The target was the SurA-like protein from Serinibacter salmoneus.

Target sequence: MRSQARYAVVPVLTVLALTACTQQPGTAATVEGERITQAELAATVEDLDTLNGMASDPGQVLTSLIFAPVVVTASGDAGVGVSQAEATALLDEVAATAGLEPWDYAPGTIQIAELQLVSQYTASVAGLNEEIAVRAAEADVEVNPLYGEWSGASGVQPTQWPWLLEPATAAVG

Starting minibinder sequence: SLEERALRFYLNFLINRQANLGAAAGEIDEEEIFRYAVAKFPGISPEEIRRMLREELAAHERRRAAQ

Folding the sequences together gives this model.
């Protein structure tokens, strides 16, 4: 007895298995348990690249995003904080030097402008730079290795790879 | 001044960018940064731009050396 028109009906199992692996929202870093997302970092990088007219280093931008709350909070505690209005005015001037109209800057971009502004005040306050260094060294920071390695006060540093040593930079006599 | 703060913003961006790309010797191409800054800030004299650039480079080196 045989007969076997076997239609193994292959279910069309088009597994749409690709791609739920997109990195939304991935973590770029955590600082005292608070996340900096990859989306926040990317939006800040886009703003900075537009403002400065060239590609920024995401690791350096991430360093600034990690340090900004530490520096801004310590500066505010010392009585020399800055407002978001002052930070926005700085960004508007930076945009103007690039020939651009102002826009709605990402929150991280505003934080970096705040960081830049308070950094100009910190030298005028006795002990503030030392307090900032202590807080930064004590902060619980984890960094996504995609962006580099956390080195404390020096921030996110590139992973050292032997083939990344620039021959032209290393051509010092 | 707000324009000087914008210049300092730009100088720090350029310094940090180079440091990440060529960290091995710690050597920053000051002349390249100066050239970009002069072109972007025609309202600030080149002498003042150079002075501010040297200040930012010195601050960068102090931070790096304090590690």
């Amino acid at each position: 007895m045989r007969s076997q028109a076997r239609y193994a009906v292959v279910p069309v199992l088009t597994v749409l298995a690709l791609t739920a692996c997109t990195q939304q929202p991935g973590t770029a870093a955590t600082v005292e348990g608070e996340r900096i997302t990859q989306a926040e970092l990317a939006a800040t990088v886009e703003d900075l690249d537009t403002l400065n007219g060239m590609a920024s280093d995401p690791g350096q931008v991430l360093t600034s995003l990690i340090f900004a709350p530490v520096v801004v909070t310590a500066s505010g505690d010392a009585g020399v904080g800055v407002s978001q209005a002052e930070a926005t005015a700085l960004l508007d001037e930076v945009a103007a030097t690039a020939g651009l109209e102002p826009w709605d800057y990402a929150p991280g971009t505003i934080q970096i402008a705040e960081l830049q502004l308070v950094s100009q005040y910190t030298a005028s306050v006795a002990g503030l730079n030392e307090e900032i260094a202590v807080r930064a060294a004590e902060a619980d920071v984890e960094v996504n290795p995609l962006y580099g390695e956390w080195s404390g006060a020096s921030g996110v540093q590139p992973t050292q790879w032997p083939w990344l040593l620039e021959p032209a930079t290393a051509a010092v006599g | 001044s707000l324009e000087e703060r914008a210049l300092r913003f730009y100088l720090n961006f350029l310094i940090n960018r180079q440091a990440n790309l060529g960290a091995a010797a710690g050597e920053i191409d000051e002349e390249e940064i100066f050239r970009y800054a002069v072109a972007k800030f025609p309202g600030i004299s080149p002498e003042e731009i150079r002075r501010m650039l040297r200040e930012e480079l010195a601050a960068h080196e102090r931070r790096r050396a304090a590690q």

All structures and effects of sequence changes described here were computed, not measured.

## Design 1: N20D

N20D was predicted to leave the binder holding the target about as tightly as before. N20, in the binder's first helix, had hydrogen-bonded to target D57 and Q60. Aspartate put a negative charge near D57, the pose shifted, and binder R5 lost contact with target L117. These changes did not explain the even result, and N20 stayed.

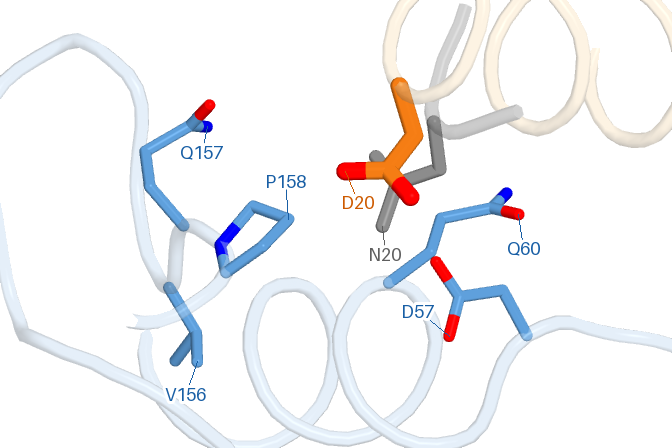
N20D near target D57 and Q60, with the old side chain gray, the new one orange and target residues blue. Only one of the repeated predictions is pictured each time, with dashes for its possible hydrogen bonds; a bond that most other predictions lack is treated as absent in the text.

## Design 2: N20R

With N20R, the binder was predicted to bind more tightly. In place of asparagine's hydrogen bonds, arginine formed a salt bridge with target D57 and lay against G59, Q60 and P158. Its positive charge and longer reach probably suited this acidic spot. This design became the parent, the basis for subsequent substitutions.

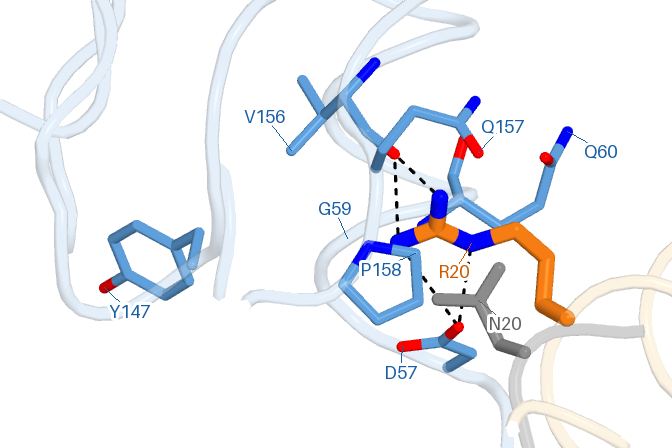
N20R with target D57, G59, Q60 and P158.

## Design 3: R8Y+F13Y

R8Y+F13Y was expected to weaken binding greatly. In the parent's first helix, R8 touched target Q120, and F13 rested on target N52, M54 and S56. The variant could not be placed reliably on the target, so neither tyrosine could be singled out. Both were dropped.

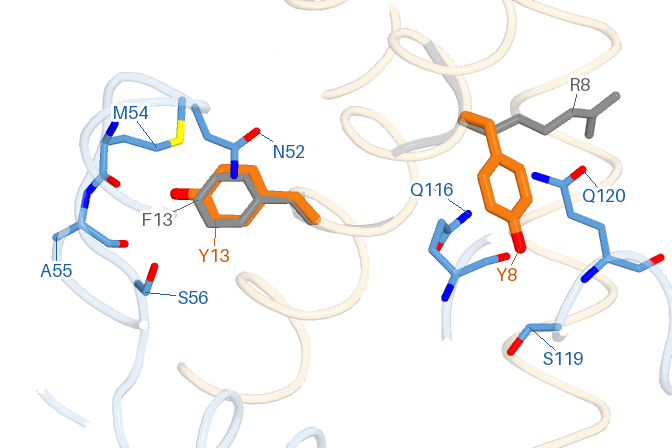
R8Y+F13Y overlaid on the parent's pose, with target N52, M54, S56 and Q120.

## Design 4: F13W

The F13W variant was about as effective a binder as the parent in the prediction. Tryptophan kept phenylalanine's contacts with target N52, M54 and S56 and added A55. There seemed to be room for a larger ring but no reward for it, and F13 remained.

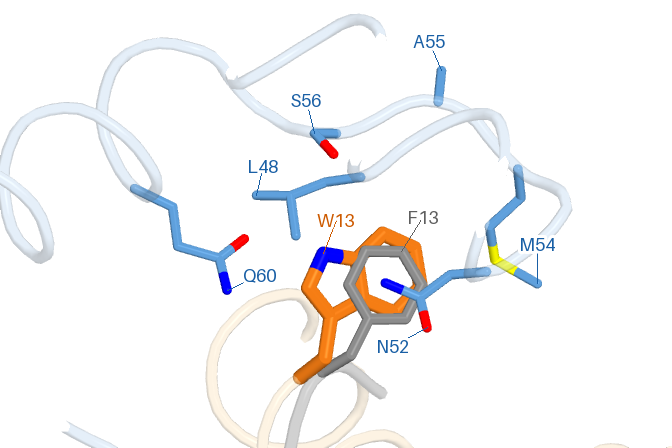
F13W with target N52, M54, A55 and S56.

## Design 5: L2A+F13Q

For L2A+F13Q, the predicted outcome was a gain of affinity. Near the start of the first helix, A2 kept leucine's contact with target E93 but lost A89, while Q13 touched only target N52. Elsewhere, binder R5 gained a salt bridge with target E93, binder A6 moved from E93 to T97, and binder K40 reached N52. Smaller side chains may have let the helix settle differently, though neither substitution was tested alone. Both entered the parent.

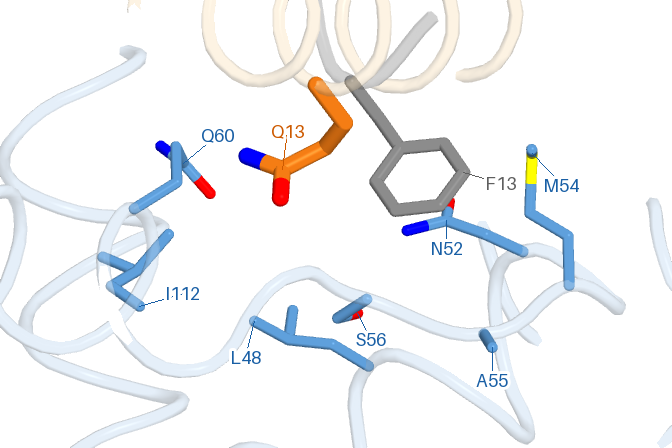
F13Q with target N52, M54 and S56.

## Design 6: N16T+R63S

N16T+R63S made the modelled binder hold the target less tightly. T16, in the first helix, kept asparagine's contact with target Q60 and added a hydrogen bond. In the third helix, however, S63 lost arginine's contact with target N129, and binder A66 left target E130. These losses may have outweighed the new bond, or threonine may have suited the helix poorly. The pair was discarded.

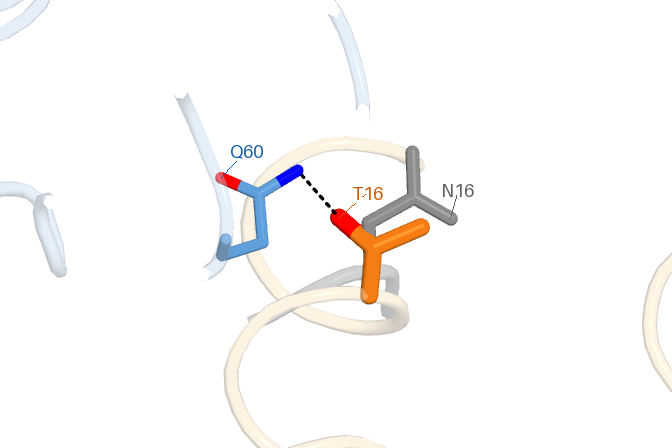
N16T beside target Q60.

## Design 7: A2R+Y10F+R20N

With A2R+Y10F+R20N, predicted binding was much like the parent's. R2 touched target E93 as alanine had, and F10 added target M54 to tyrosine's contact with N52. N20 hydrogen-bonded to target D57 but gave up arginine's salt bridge and its bonds to the backbone of target Y147 and V156. Gains and losses may have cancelled, and the parent was unchanged.

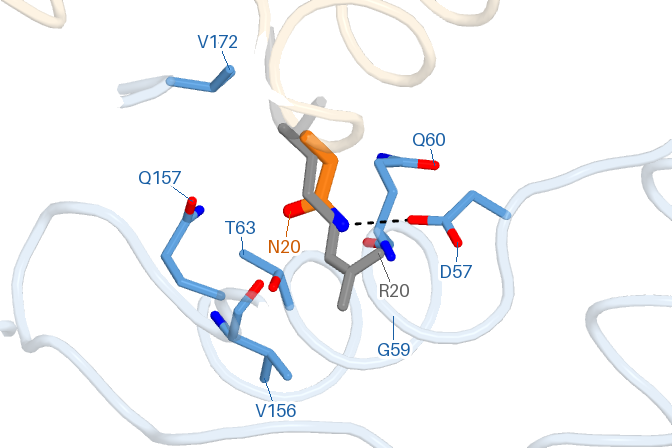
R20N with target D57, G59, Q60 and V156.

## Design 8: A6T+R17N

A6T+R17N was expected to weaken binding sharply. T6 retained alanine's contacts with target V94 and T97 and added a hydrogen bond to T97. Further along the first helix, R17 had hydrogen-bonded to the backbone of target A55, whereas the shorter N17 only grazed that loop. Binder K40, R63 and Q67 also lost interactions. The missing backbone bond was a plausible cause, although T6 could have contributed. Neither was kept.

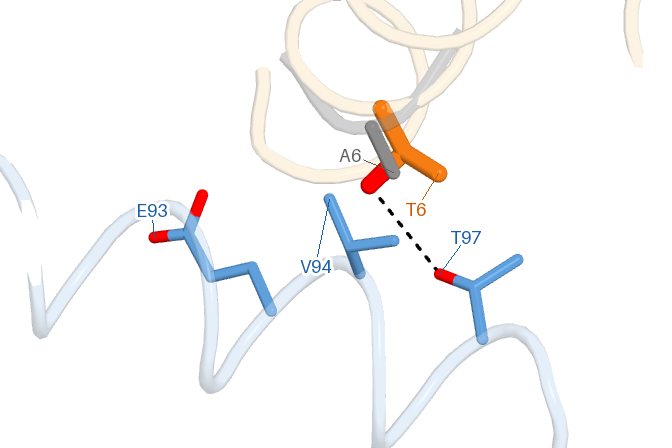
A6T with target E93, V94 and T97.

## Design 9: L14V

The L14V variant was a weaker predicted binder than the parent. Both leucine and valine touched target M54 from the first helix, and binder F9 even gained target N52, so the contacts did not explain the decline. Valine is shorter and less favorable in helices, either of which might have mattered. L14 stayed.

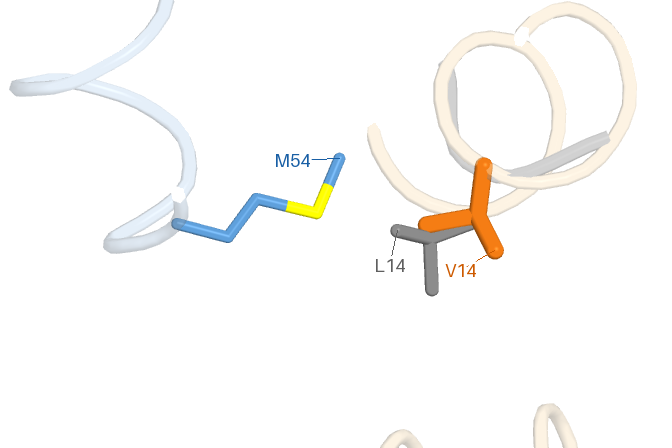
L14V beside target M54.

## Design 10: Y10F+G22N+A24P

For Y10F+G22N+A24P, the prediction was higher affinity. F10 again reached target M54 as well as N52. Position 22, at the end of the first helix, made no lasting target contact before or after, and P24 in the following loop only brushed target Q157 and Q160. Better nonpolar packing at M54 or a stiffer loop could have helped, but their effects were not separated. All three joined the parent.

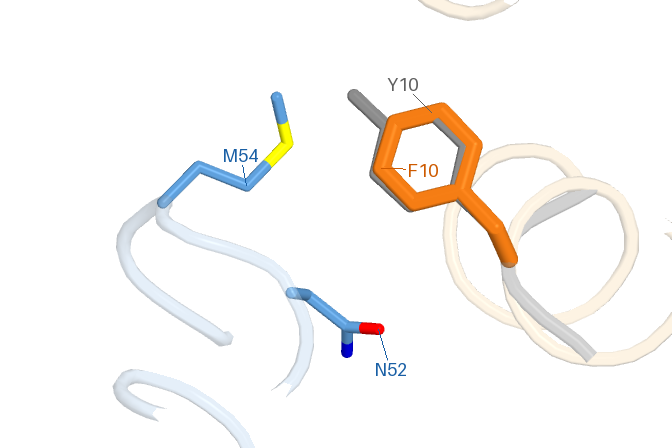
Y10F with target N52 and M54.

## Design 11: A6H+Q13V

A6H+Q13V left the binder far less able to hold the target in the prediction. A6 had sat against target V94 and T97, and Q13 against target N52, but the variant had no dependable pose. Histidine may have crowded the space alanine filled, although valine's part was unknown. Both were rejected.

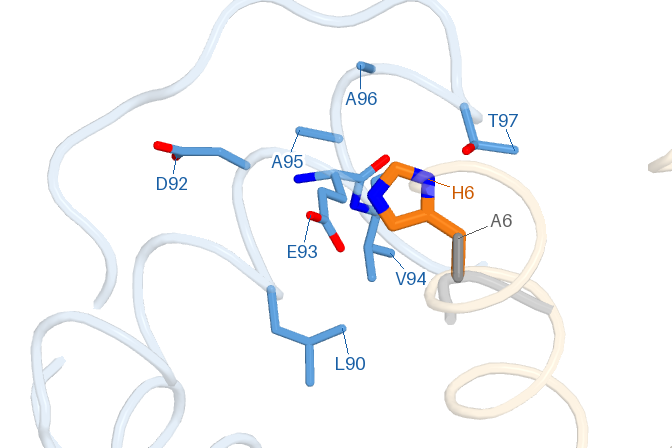
A6H overlaid on the parent's pose, with target E93, V94 and T97.

## Design 12: L14M+R63L

With L14M+R63L, modelled binding was looser. Methionine touched target M54 as leucine had. R63 had been only marginally in contact with target S119, T122 and N129; L63 made no stable contact, and binder A66 lost target N129 and E130. As in design 6, replacing R63 coincided with a looser third helix, but a second substitution again clouded the cause. The parent stood.

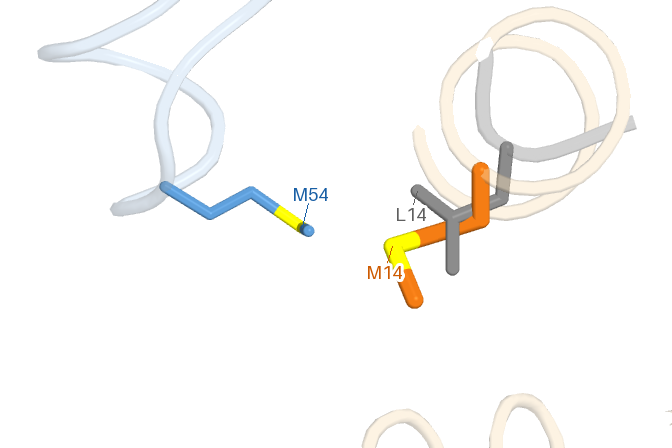
L14M beside target M54.

## Design 13: F9Q

F9Q was expected to weaken binding severely. From the first helix, F9 had nestled among target L48, L91, V94, I112 and Q116. With glutamine, no reliable complex emerged. This lone substitution suggested that the largely hydrophobic pocket needed a large nonpolar side chain, and F9 was retained.

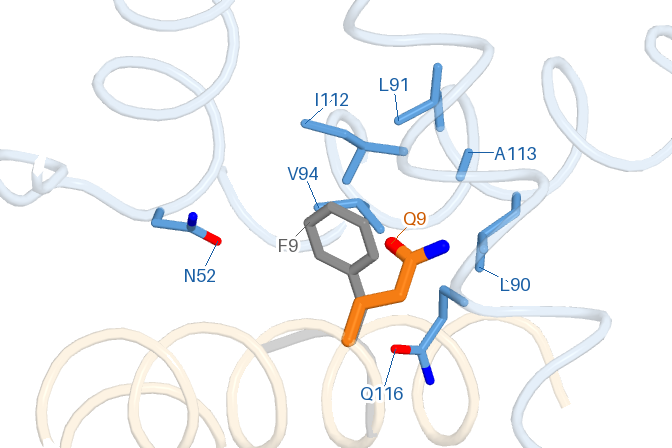
F9Q overlaid on the parent's pose, with target L91, V94, I112 and Q116.

## Design 14: F9Y+L14Q+Y36I

The F9Y+L14Q+Y36I variant was a far weaker predicted binder than the parent. It added a hydroxyl to the ring in the F9 pocket and altered two binder residues that touched target M54: L14 and, in the second helix, Y36. Its placement was uncertain. Adding polarity at two nonpolar sites may have been costly, but no single substitution could be blamed, and none was kept.

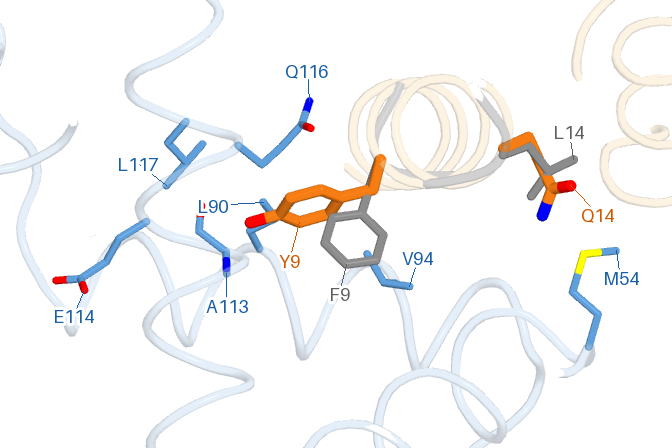
F9Y+L14Q overlaid on the parent's pose, with target M54, V94 and Q116.

## Design 15: F10H+R20T

For F10H+R20T, the predicted outcome was a large loss of affinity. H10 hydrogen-bonded to target N52 and touched V94 but lost M54. T20 kept only target Q60, giving up arginine's salt bridge and backbone bonds. Binder F9 also traded target L48 for L90. Weakening two sites together probably outweighed the new contacts, and the pair was dropped.

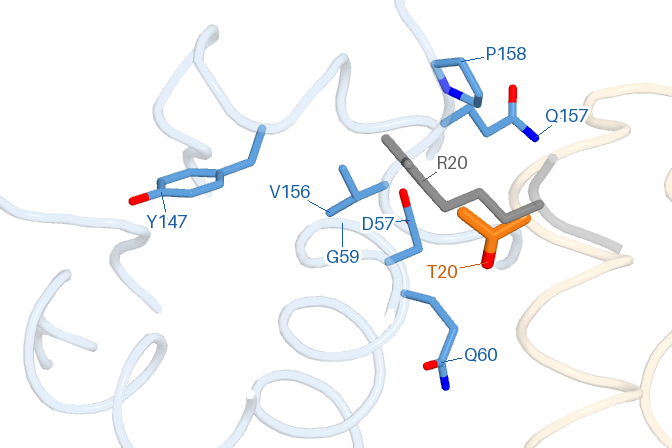
R20T with target D57, Q60, Y147, V156 and P158.

## Design 16: R5Y+Y36R

R5Y+Y36R made the binder hold the target much less tightly in the prediction. Tyrosine could not reproduce R5's salt bridge with target E93, and arginine put a charge where Y36 had met target M54. Either could have hurt, but without a trustworthy pose the cause stayed open. Neither was adopted.

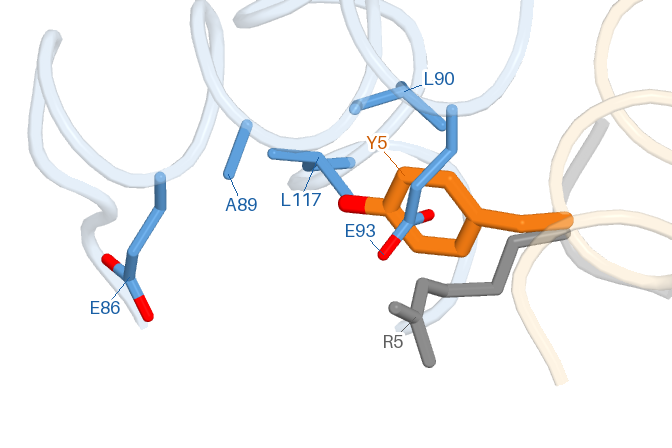
R5Y overlaid on the parent's pose, with target A89, L90 and E93.

## The final design

Design 10 was the best overall, carrying L2A+Y10F+F13Q+N20R+G22N+A24P. It had a confidently modelled interface and was predicted to bind far better than the starting minibinder.

Final sequence: SAEERALRFFLNQLINRQARLNAPAGEIDEEEIFRYAVAKFPGISPEEIRRMLREELAAHERRRAAQ

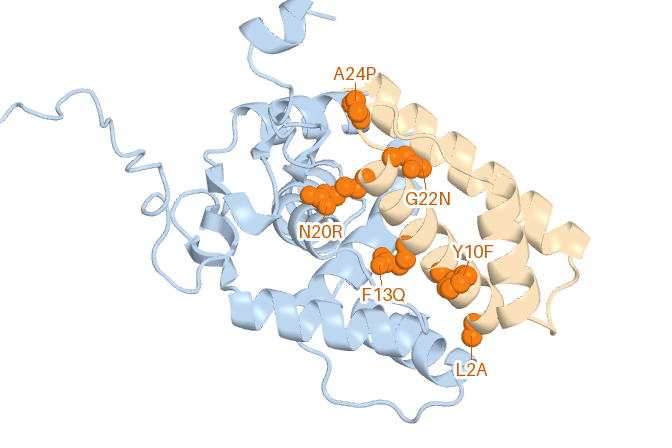
The final complex, with the target pale blue, the binder pale orange and side chains that differ from the start as orange spheres.

## What the target wanted

The predictions favored an interface carried mainly by the binder's first helix. The clearest preferences were phenylalanine at position 9, in the pocket of target L48, L91, V94 and I112, and arginine at 20, pairing with target D57 and reaching nearby backbone. Leucine at 14 fared better than valine against target M54, which binder F10 and Y36 also covered.

Evidence from combined substitutions more tentatively favored arginine at 5 for target E93, at 17 for the target A55 backbone, and at 63 in the third helix, along with alanine at 6 beside target V94 and T97. Position 13 did not need a ring, since glutamine served there.

The predictions argued against polar replacements for F9 or the binder residues around target M54, against larger side chains at 6, and against trading long arginine contacts for short side chains. An added hydrogen bond was not enough to rescue designs that lost contacts elsewhere.